# Reading a nanobody interface on a bacterial dehydratase

The surface this nanobody covers is a patch of helices and loops on a putative bacterial pterin-4-alpha-carbinolamine dehydratase, including the very start of the target's chain. All structures and effects on binding described here come from computation, not experiment.

Target sequence: MADKMDARQIKEALASLPGWRLNEAYTGIKGDKSPHDAIERAFDFPDFSAAWGFMNRCALEAEKGDHHPDWSNCYNQVVVRLTTHHCGGVSELDFALARRMNAFCNQR

Starting nanobody (VHH): QVQLQESGGGLVQPGGSLRLSCIASGRTSGLSFMGWFRQVPGKERTFVSGIVLGLDYTYYVNSVKGRFTISRDRAKNTVYLQMNSLKPEDTAVYYCAARERGREELYWGQGTQVTVSS

Predicted complex (target, then binder):
Amino acid sequence: MADKMDARQIKEALASLPGWRLNEAYTGIKGDKSPHDAIERAFDFPDFSAAWGFMNRCALEAEKGDHHPDWSNCYNQVVVRLTTHHCGGVSELDFALARRMNAFCNQR
Amino acid sequence: QVQLQESGGGLVQPGGSLRLSCIASGRTSGLSFMGWFRQVPGKERTFVSGIVLGLDYTYYVNSVKGRFTISRDRAKNTVYLQMNSLKPEDTAVYYCAARERGREELYWGQGTQVTVSS
Repeated sequence: MADKMDARQIKEALASLPGWRLNEAYTGIKGDKSPHDAIERAFDFPDFSAAWGFMNRCALEAEKGDHHPDWSNCYNQVVVRLTTHHCGGVSELDFALARRMNAFCNQR
Repeated sequence: QVQLQESGGGLVQPGGSLRLSCIASGRTSGLSFMGWFRQVPGKERTFVSGIVLGLDYTYYVNSVKGRFTISRDRAKNTVYLQMNSLKPEDTAVYYCAARERGREELYWGQGTQVTVSS
């Protein structure tokens, strides 16, 4: 559980988080939620095997933290969106997972 | 079937310190979160600090950063909140909360009163 961050807090946090941006109009996996904040990034890899390995490492981290992404994979690309349902927007938990995903992306 | 029992509340002068404890008992192996919320009469409970148990990741509401420290003793299924530099606005009933993996609802303790006044 965590507090919802406001736009100023998100902007400050994004300054130290390469590749991620704010999406203020996220409507959930099925497009059925009122618009709310999410942070998102697209990751590109040399091939599917690298993308899948990244997703597996991220999935284990997400499960340990009990905080899971909205994401998709097409061949060498993984698109990730992070939001915190219980607060109706972005929280520190989204940034914690995003930092881990950046770390995994930089490991070969 | 998780029970939470808080202790350590009390009356303290501004600038003082208190340490809250929360003991979890019952089916505690499935917990993914433990933390502290507080409530002023007539208002909703608000988040203070928490631990993501699988990651040992601690986090805080901005108003308590640098003054409060959350920690845990894994062997005792106990979470602590060290509260330093207490201010009158920290006066509230403090509740321990826990979340079971895969569930949205929190388990709650009965609360412990913290009063900061001169």

On the target, the patch includes Met1 to Asp3, the stretch from Glu63 to Asp66, and a helical face carrying Glu92, Leu93, Ala96 and Arg99. Numbering runs sequentially along each chain and follows no antibody scheme. All substitutions are in the nanobody, and each candidate is compared with the template, meaning the best design up to that point.

## 1. Gly54→Gln

Gly54→Gln is predicted to destabilize the complex severely. In the template, this CDR2 glycine only grazes the target's Lys64. The candidate has no reliable docked structure, so there are no new contacts to read. Glutamine may need more room than is available, or the loop may depend on a backbone shape that glycine adopts easily.

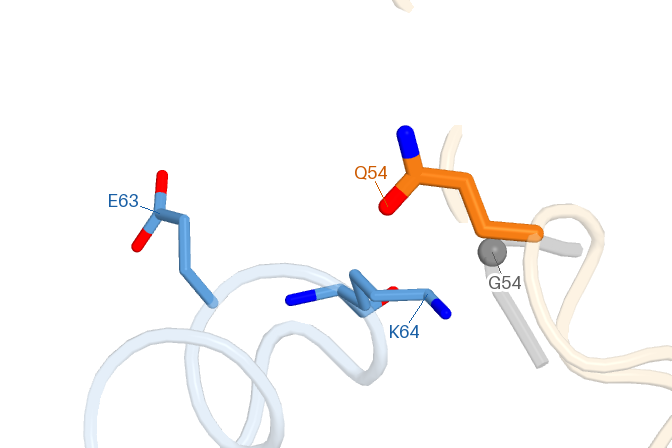
Gly54→Gln overlaid on the template's pose near Glu63 and Lys64, with the old side chain gray, the new one orange and target residues blue. Only one of the repeated predictions is pictured each time, with dashes for its possible hydrogen bonds; the description keeps to bonds found in a majority of the models.

## 2. Tyr57→Phe/Arg101→His

With Tyr57→Phe/Arg101→His, the nanobody is predicted to bind more tightly. Tyr57, in CDR2, hydrogen-bonds to the target's Glu92 and Arg99 and rests against Glu92 and Ala96. Phenylalanine gives up those bonds and lies against Leu93 and Ala96, a sensible setting for a nonpolar ring. In CDR3, His101 loses arginine's salt bridges to the target's Glu63 and Asp66, but still touches both and keeps the hydrogen bond to the Glu63 backbone.

Elsewhere, the nanobody's Phe33 gains contact with Met1, its Phe47 reaches Ala2, and its Lys65 forms a salt bridge with Glu92. Better packing may outweigh the lost polar contacts, though neither substitution can be credited alone. This candidate becomes the template.

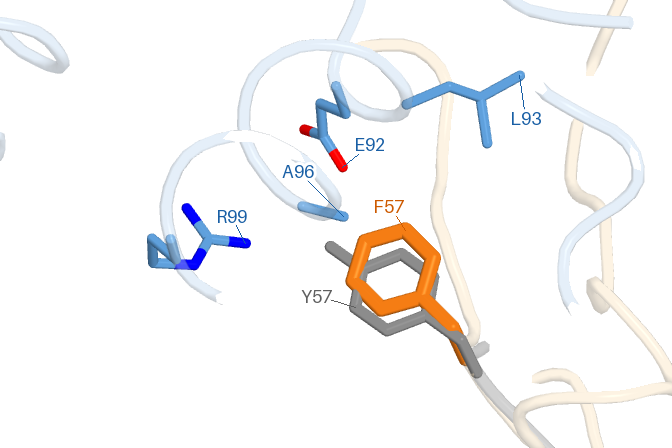
Tyr57→Phe beside the target's Glu92, Leu93, Ala96 and Arg99.

## 3. Ser32→Glu

Ser32→Glu is predicted to impair binding greatly. The CDR1 serine sits against the target's Asp66 and hydrogen-bonds to it. No trustworthy pose emerges with glutamate, plausibly because it replaces a small hydrogen-bond donor with a longer, negatively charged group right beside another carboxylate.

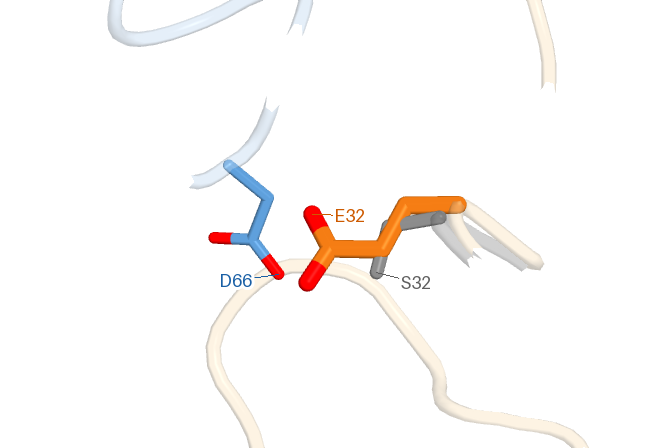
Ser32→Glu superimposed on the template's pose, next to the target's Asp66.

## 4. Gly54→Ala

The Gly54→Ala candidate is predicted to bind far more weakly. Like glutamine, alanine leaves the complex without a dependable model. The glycine's faint contact with the target's Lys64 hardly explains this. Since even a methyl group is too much, the likely constraint is very tight space or a backbone conformation that needs glycine.

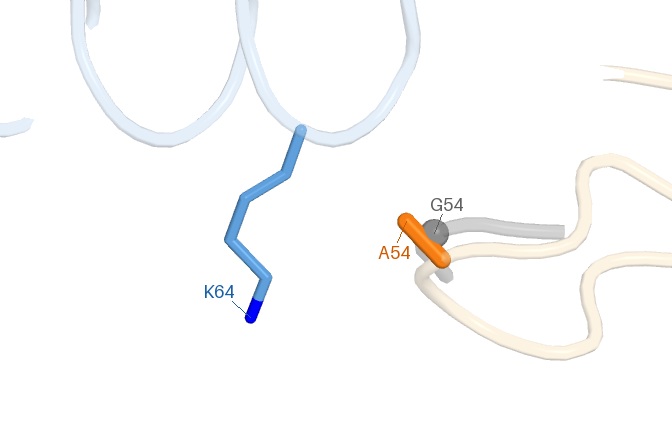
Gly54→Ala placed on the template's pose, with the target's Lys64.

## 5. Arg99→Ile

Arg99→Ile, in the nanobody's CDR3, is predicted to destabilize the complex sharply. The arginine forms a salt bridge with the target's Asp66 and a hydrogen bond to its backbone. Isoleucine's side chain can supply neither, and the candidate cannot be placed with confidence. The aspartate probably needs a positive partner here.

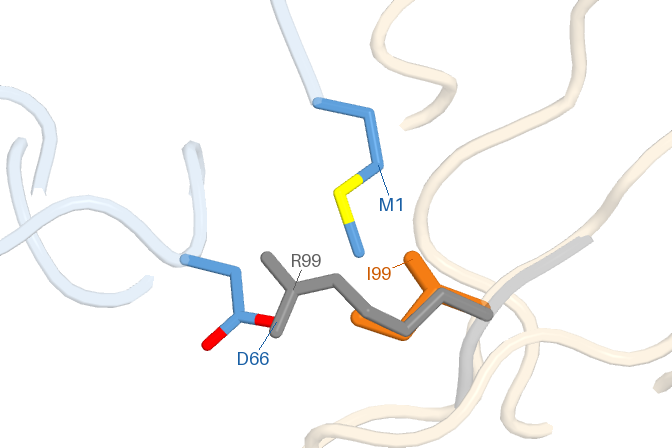
The nanobody's Arg99→Ile overlaid on the template's pose, near the target's Met1 and Asp66.

## 6. Ser32→Asp/Tyr59→Phe

Together, Ser32→Asp/Tyr59→Phe are predicted to impair binding severely, and no credible pose results. Aspartate would put a negative charge beside the target's Asp66, as glutamate does in candidate 3. In CDR2, Tyr59 hydrogen-bonds to the target's Met1 backbone and touches Met1, Ala2, Glu92 and Leu93; phenylalanine keeps the ring but lacks the hydroxyl. Charge repulsion could be explanation enough, so the value of that hydroxyl remains open.

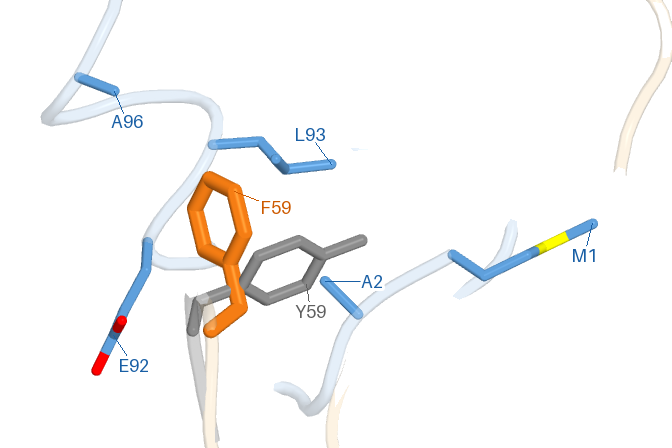
Tyr59→Phe set on the template's pose among the target's Met1, Ala2, Glu92, Leu93 and Ala96.

## 7. Phe57→Asp/Gly102→Leu

The pair Phe57→Asp/Gly102→Leu is predicted to destabilize the complex greatly. Phe57 covers the target's Leu93 and Ala96, a nonpolar spot poorly suited to a carboxylate. Gly102, in CDR3, hydrogen-bonds through its backbone to Asp66, and leucine might crowd or reshape that part of the loop. With no reliable structure, either or both could be responsible.

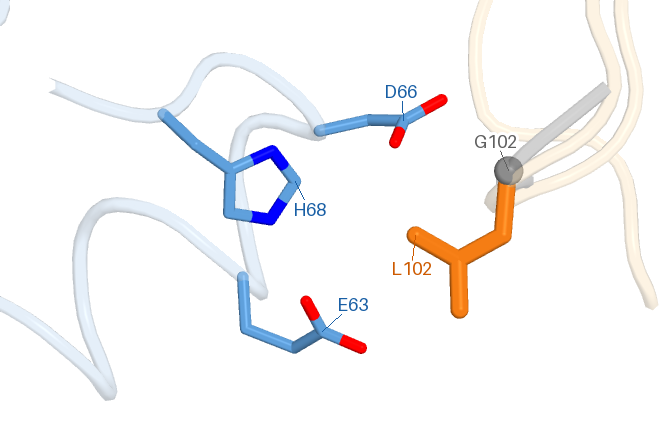
Gly102→Leu superimposed on the template's pose, near the target's Glu63, Asp66 and His68.

## 8. Leu55→Val/Gly102→Leu

A nanobody carrying Leu55→Val/Gly102→Leu is predicted to bind much more weakly, and its position on the target is uncertain. Leu55, in CDR2, lies over the target's Lys64 and Gly65, which the shorter valine may not reach. Gly102→Leu is shared with the previous candidate, making it a suspect, although it is never tested alone.

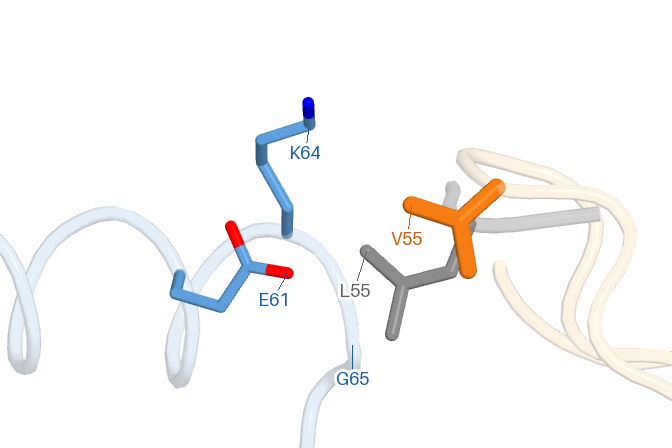
Leu55→Val overlaid on the template's pose beside the target's Glu61, Lys64 and Gly65.

## 9. Tyr59→Arg

Tyr59→Arg is predicted to impair binding drastically. Tyrosine links two parts of the target, touching Met1 and Ala2 on one side and Glu92 and Leu93 on the other. Arginine might seem a good partner for Glu92, but it yields no convincing pose. The site appears to favor a rigid aromatic ring over a flexible cation.

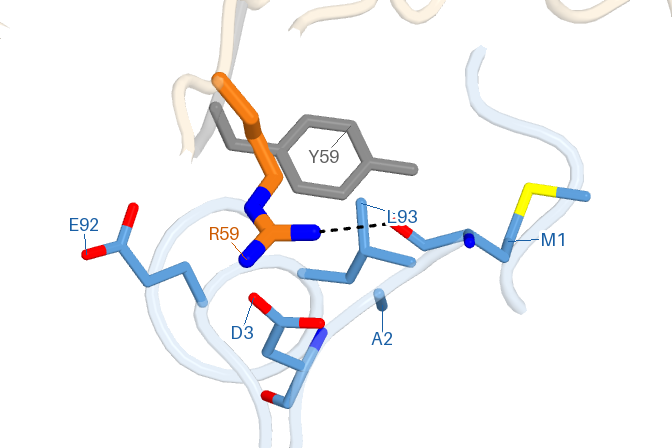
Tyr59→Arg with the target's Met1, Ala2, Asp3, Glu92 and Leu93.

## 10. Val52→Tyr

For Val52→Tyr, the complex is predicted to be strongly destabilized. This CDR2 valine rests on the target's Gly65, where the absence of a side chain allows a close approach. The tyrosine variant has no dependable pose, probably because so large a ring cannot fit in valine's place.

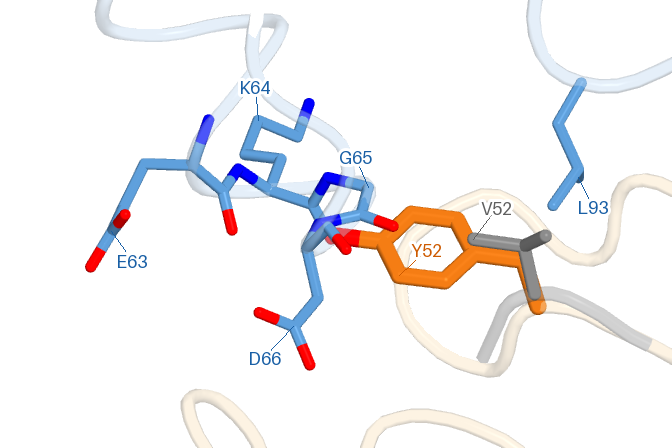
Val52→Tyr placed on the template's pose, near the target's Glu63 to Asp66 and Leu93.

## 11. Arg99→Lys/His101→Arg

Arg99→Lys/His101→Arg is predicted to leave binding essentially unchanged. The nanobody's Lys99 keeps the salt bridge to Asp66 and touches Met1, but loses arginine's hydrogen bond to the Asp66 backbone. Arg101 restores salt bridges to the target's Glu63 and Asp66 while retaining the bond to the Glu63 backbone.

Meanwhile, the nanobody's Tyr59 loses its packing against Met1, and its Gly102 no longer bonds to Asp66. The gains and losses may cancel; extra salt bridges need not make a better interface. The template stays.

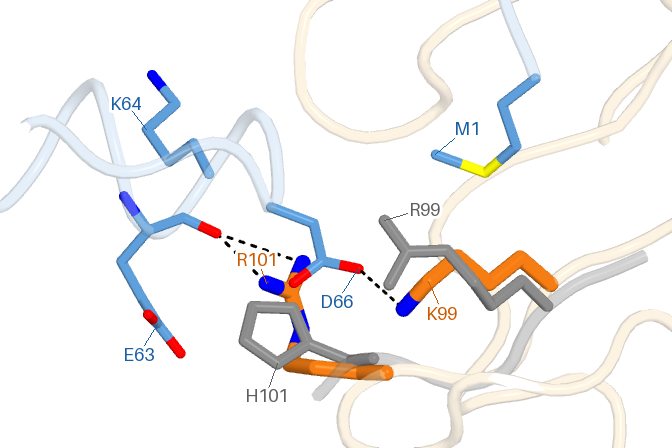
Arg99→Lys/His101→Arg beside the target's Met1, Glu63, Lys64 and Asp66.

## 12. Tyr59→Arg/Leu106→His

Combining Tyr59→Arg/Leu106→His is predicted to impair binding heavily, with no trustworthy docked model. Leu106, in CDR3, gives the target's Met1 a hydrophobic neighbor, and histidine is more polar. However, Tyr59→Arg is already damaging by itself, so little can be learned here about position 106.

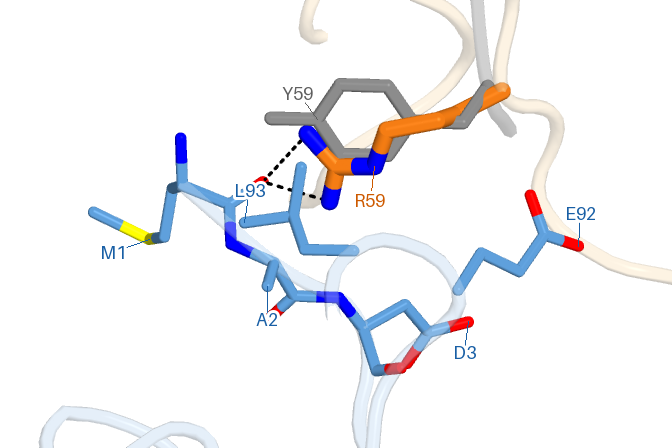
Tyr59→Arg among the target's Met1, Ala2, Asp3, Glu92 and Leu93.

## 13. Gly102→Ala/Leu106→Asn

The Gly102→Ala/Leu106→Asn candidate is predicted to bind far more weakly, and it cannot be positioned reliably. Alanine could disturb the backbone geometry that lets Gly102 bond to the target's Asp66, while asparagine replaces a nonpolar partner of Met1 with an amide. The two effects cannot be separated.

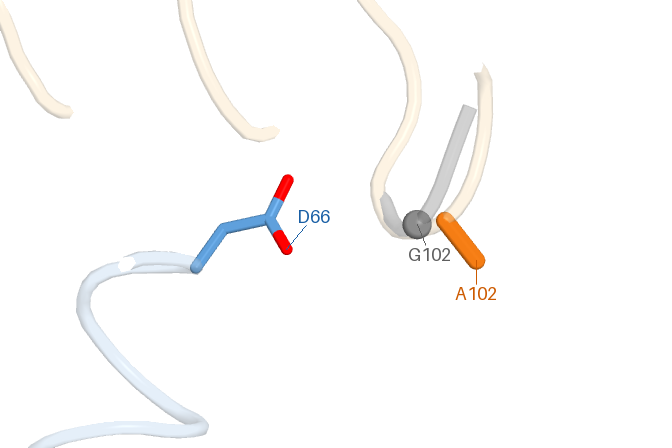
Gly102→Ala overlaid on the template's pose next to the target's Asp66.

## 14. Phe33→His

Phe33→His is predicted to stabilize the complex. In CDR1, phenylalanine contacts only the target's Met1. Histidine keeps that contact, adds Leu93 and hydrogen-bonds to the Gly65 backbone, while the nanobody's Tyr59 loses its packing against Met1. A smaller ring with polar nitrogens seems well suited to a spot where hydrophobic side chains meet exposed backbone. This candidate becomes the template.

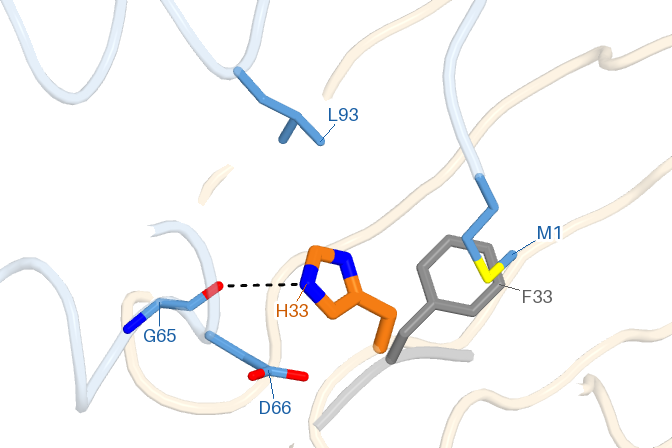
Phe33→His with the target's Met1, Gly65, Asp66 and Leu93.

## 15. Ser29→Phe

Ser29→Phe is predicted to make no appreciable difference to binding. Neither residue at this CDR1 position contacts the target consistently, so the ring presumably has nothing to bury itself against. The nanobody's His33 picks up a contact with Asp66 without evident benefit, and the template is retained.

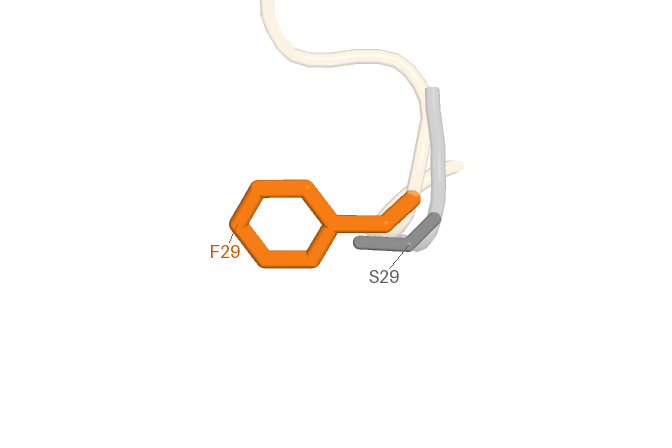
Ser29→Phe, with no target residue near enough to be shown.

## 16. Glu104→Gln/Leu106→Val

Glu104→Gln/Leu106→Val is predicted to destabilize the complex substantially. Position 104, in CDR3, is peripheral: glutamate brushes the target's His85, and glutamine brushes His86. Valine still touches Met1, as leucine does.

The surrounding contacts shift, though. The nanobody's His33 trades Met1 for Asp66, its Tyr59 and Ala97 gain contact with Met1, and its Phe57 loses Leu93. The shorter valine may let Met1 settle less favorably, but these contacts do not clearly account for so large a loss.

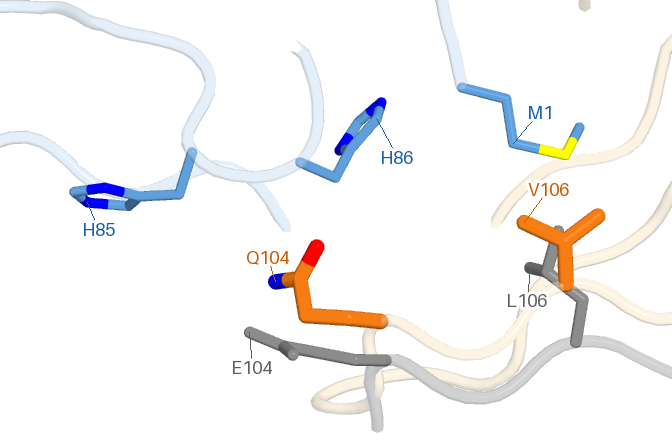
Glu104→Gln/Leu106→Val near the target's Met1, His85 and His86.

## 17. Leu55→Tyr/Leu106→Ala

With Leu55→Tyr/Leu106→Ala, the nanobody is predicted to bind more weakly. Tyr55 keeps leucine's contacts with the target's Lys64 and Gly65 and extends to Arg100. Ala106, however, no longer reaches Met1. Losing that hydrophobic contact is the more obvious explanation, though tyrosine may carry a cost of its own.

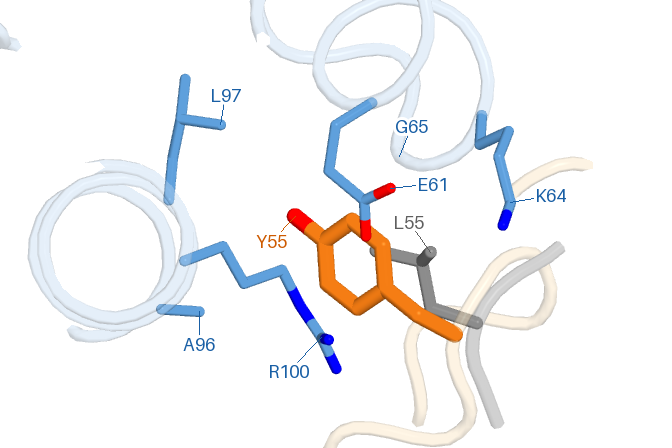
Leu55→Tyr beside the target's Glu61, Lys64, Gly65, Ala96, Leu97 and Arg100.

## 18. Arg99→Lys/Glu105→Asp

Arg99→Lys/Glu105→Asp is predicted to improve binding. The nanobody's Lys99 makes the same salt bridge to the target's Asp66 as arginine, and neither glutamate nor aspartate at 105 has a persistent target contact. The contacts therefore do not explain the gain, which might reflect a subtle adjustment of CDR3. Lys99 also appears in the neutral candidate 11, and neither substitution is tested alone. Both are carried into the new template.

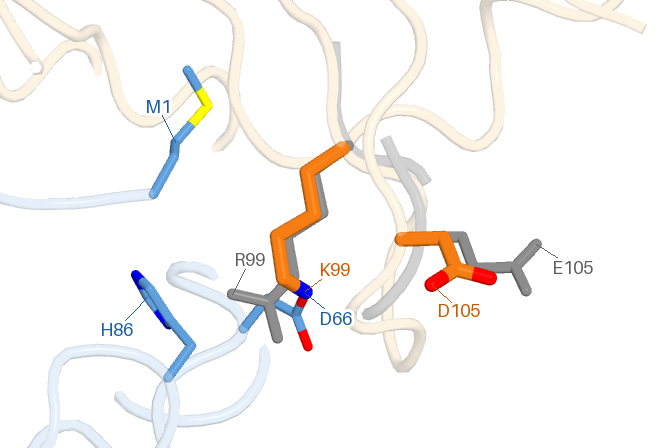
Arg99→Lys/Glu105→Asp with the target's Met1, Asp66 and His86.

## 19. Phe57→Gly/Leu106→Ile

The substitutions Phe57→Gly/Leu106→Ile are predicted to impair binding greatly. Phe57 rests against the target's Ala96 in this template, and glycine leaves that surface uncovered. Isoleucine preserves the contact with Met1.

Elsewhere, the nanobody's Tyr59 loses Ala2 and its His101 loses packing against Glu63. New hydrogen bonds from His33 to the target's Gly65 and from the Phe47 backbone to Asp3, plus a contact between Leu55 and Glu61, do not compensate. Removing the ring is the likelier cause, although isoleucine may contribute.

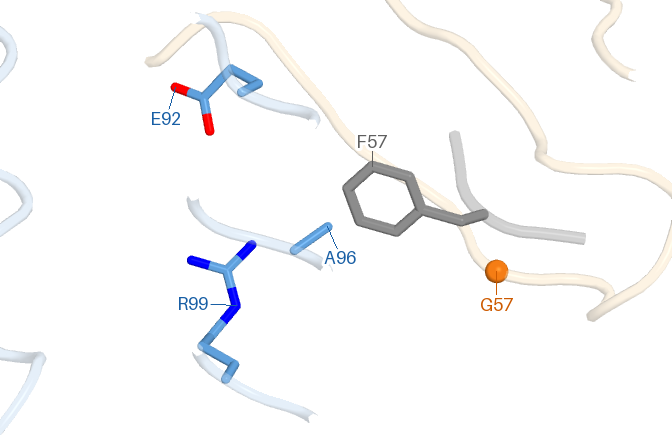
Phe57→Gly near the target's Glu92, Ala96 and Arg99.

## The resulting design and what the target favors

Candidate 18 is the best design overall, carrying Phe33→His/Tyr57→Phe/Arg99→Lys/Arg101→His/Glu105→Asp. It is predicted to bind much more tightly than the starting nanobody, although its modelled interface is only moderately certain.

Final sequence: QVQLQESGGGLVQPGGSLRLSCIASGRTSGLSHMGWFRQVPGKERTFVSGIVLGLDFTYYVNSVKGRFTISRDRAKNTVYLQMNSLKPEDTAVYYCAAKEHGREDLYWGQGTQVTVSS

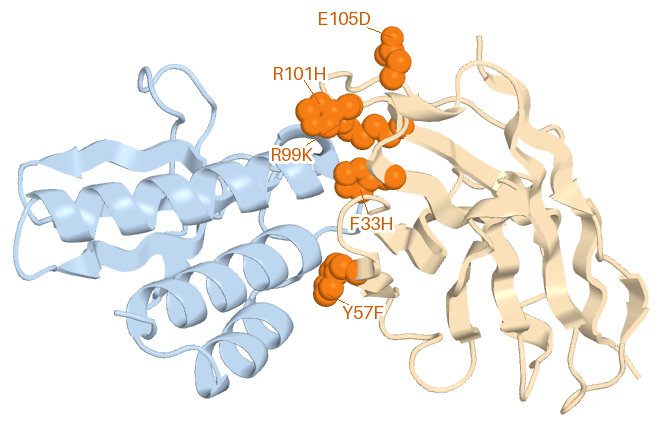
The final complex, with the target pale blue, the nanobody pale orange and the side chains that differ from the start shown as orange spheres.

Around the target's Asp66, the predictions favor hydrogen-bond donors and a positive charge. The nanobody supplies a small hydroxyl at Ser32, a cation at 99 (lysine or arginine) and the backbone of Gly102. His101 also touches Asp66 and bonds to the Glu63 backbone, with no clear advantage seen for arginine there.

The target's Met1 to Asp3 favor rings and hydrophobic side chains. The nanobody's His33, Phe37, Phe47 and Leu106 surround Met1, and Tyr59 bonds to its backbone while reaching across to Glu92 and Leu93. Histidine is preferred to phenylalanine at 33, although its hydrogen bond to Gly65 does not persist in the final model. On the helical face, the favored design sets Phe57 against Ala96 and Lys65 against Glu92. Near the target's Lys64 and Gly65, it keeps the compact CDR2 arrangement of Val52, Gly54 and Leu55.

The predictions argue against an acid at 32, a bulky ring at 52, even a small side chain at 54, arginine at 59 and loss of the cation at 99. Replacing Gly102 or Leu106, or removing the ring at 57, also looks unfavorable, though that evidence comes only from paired substitutions.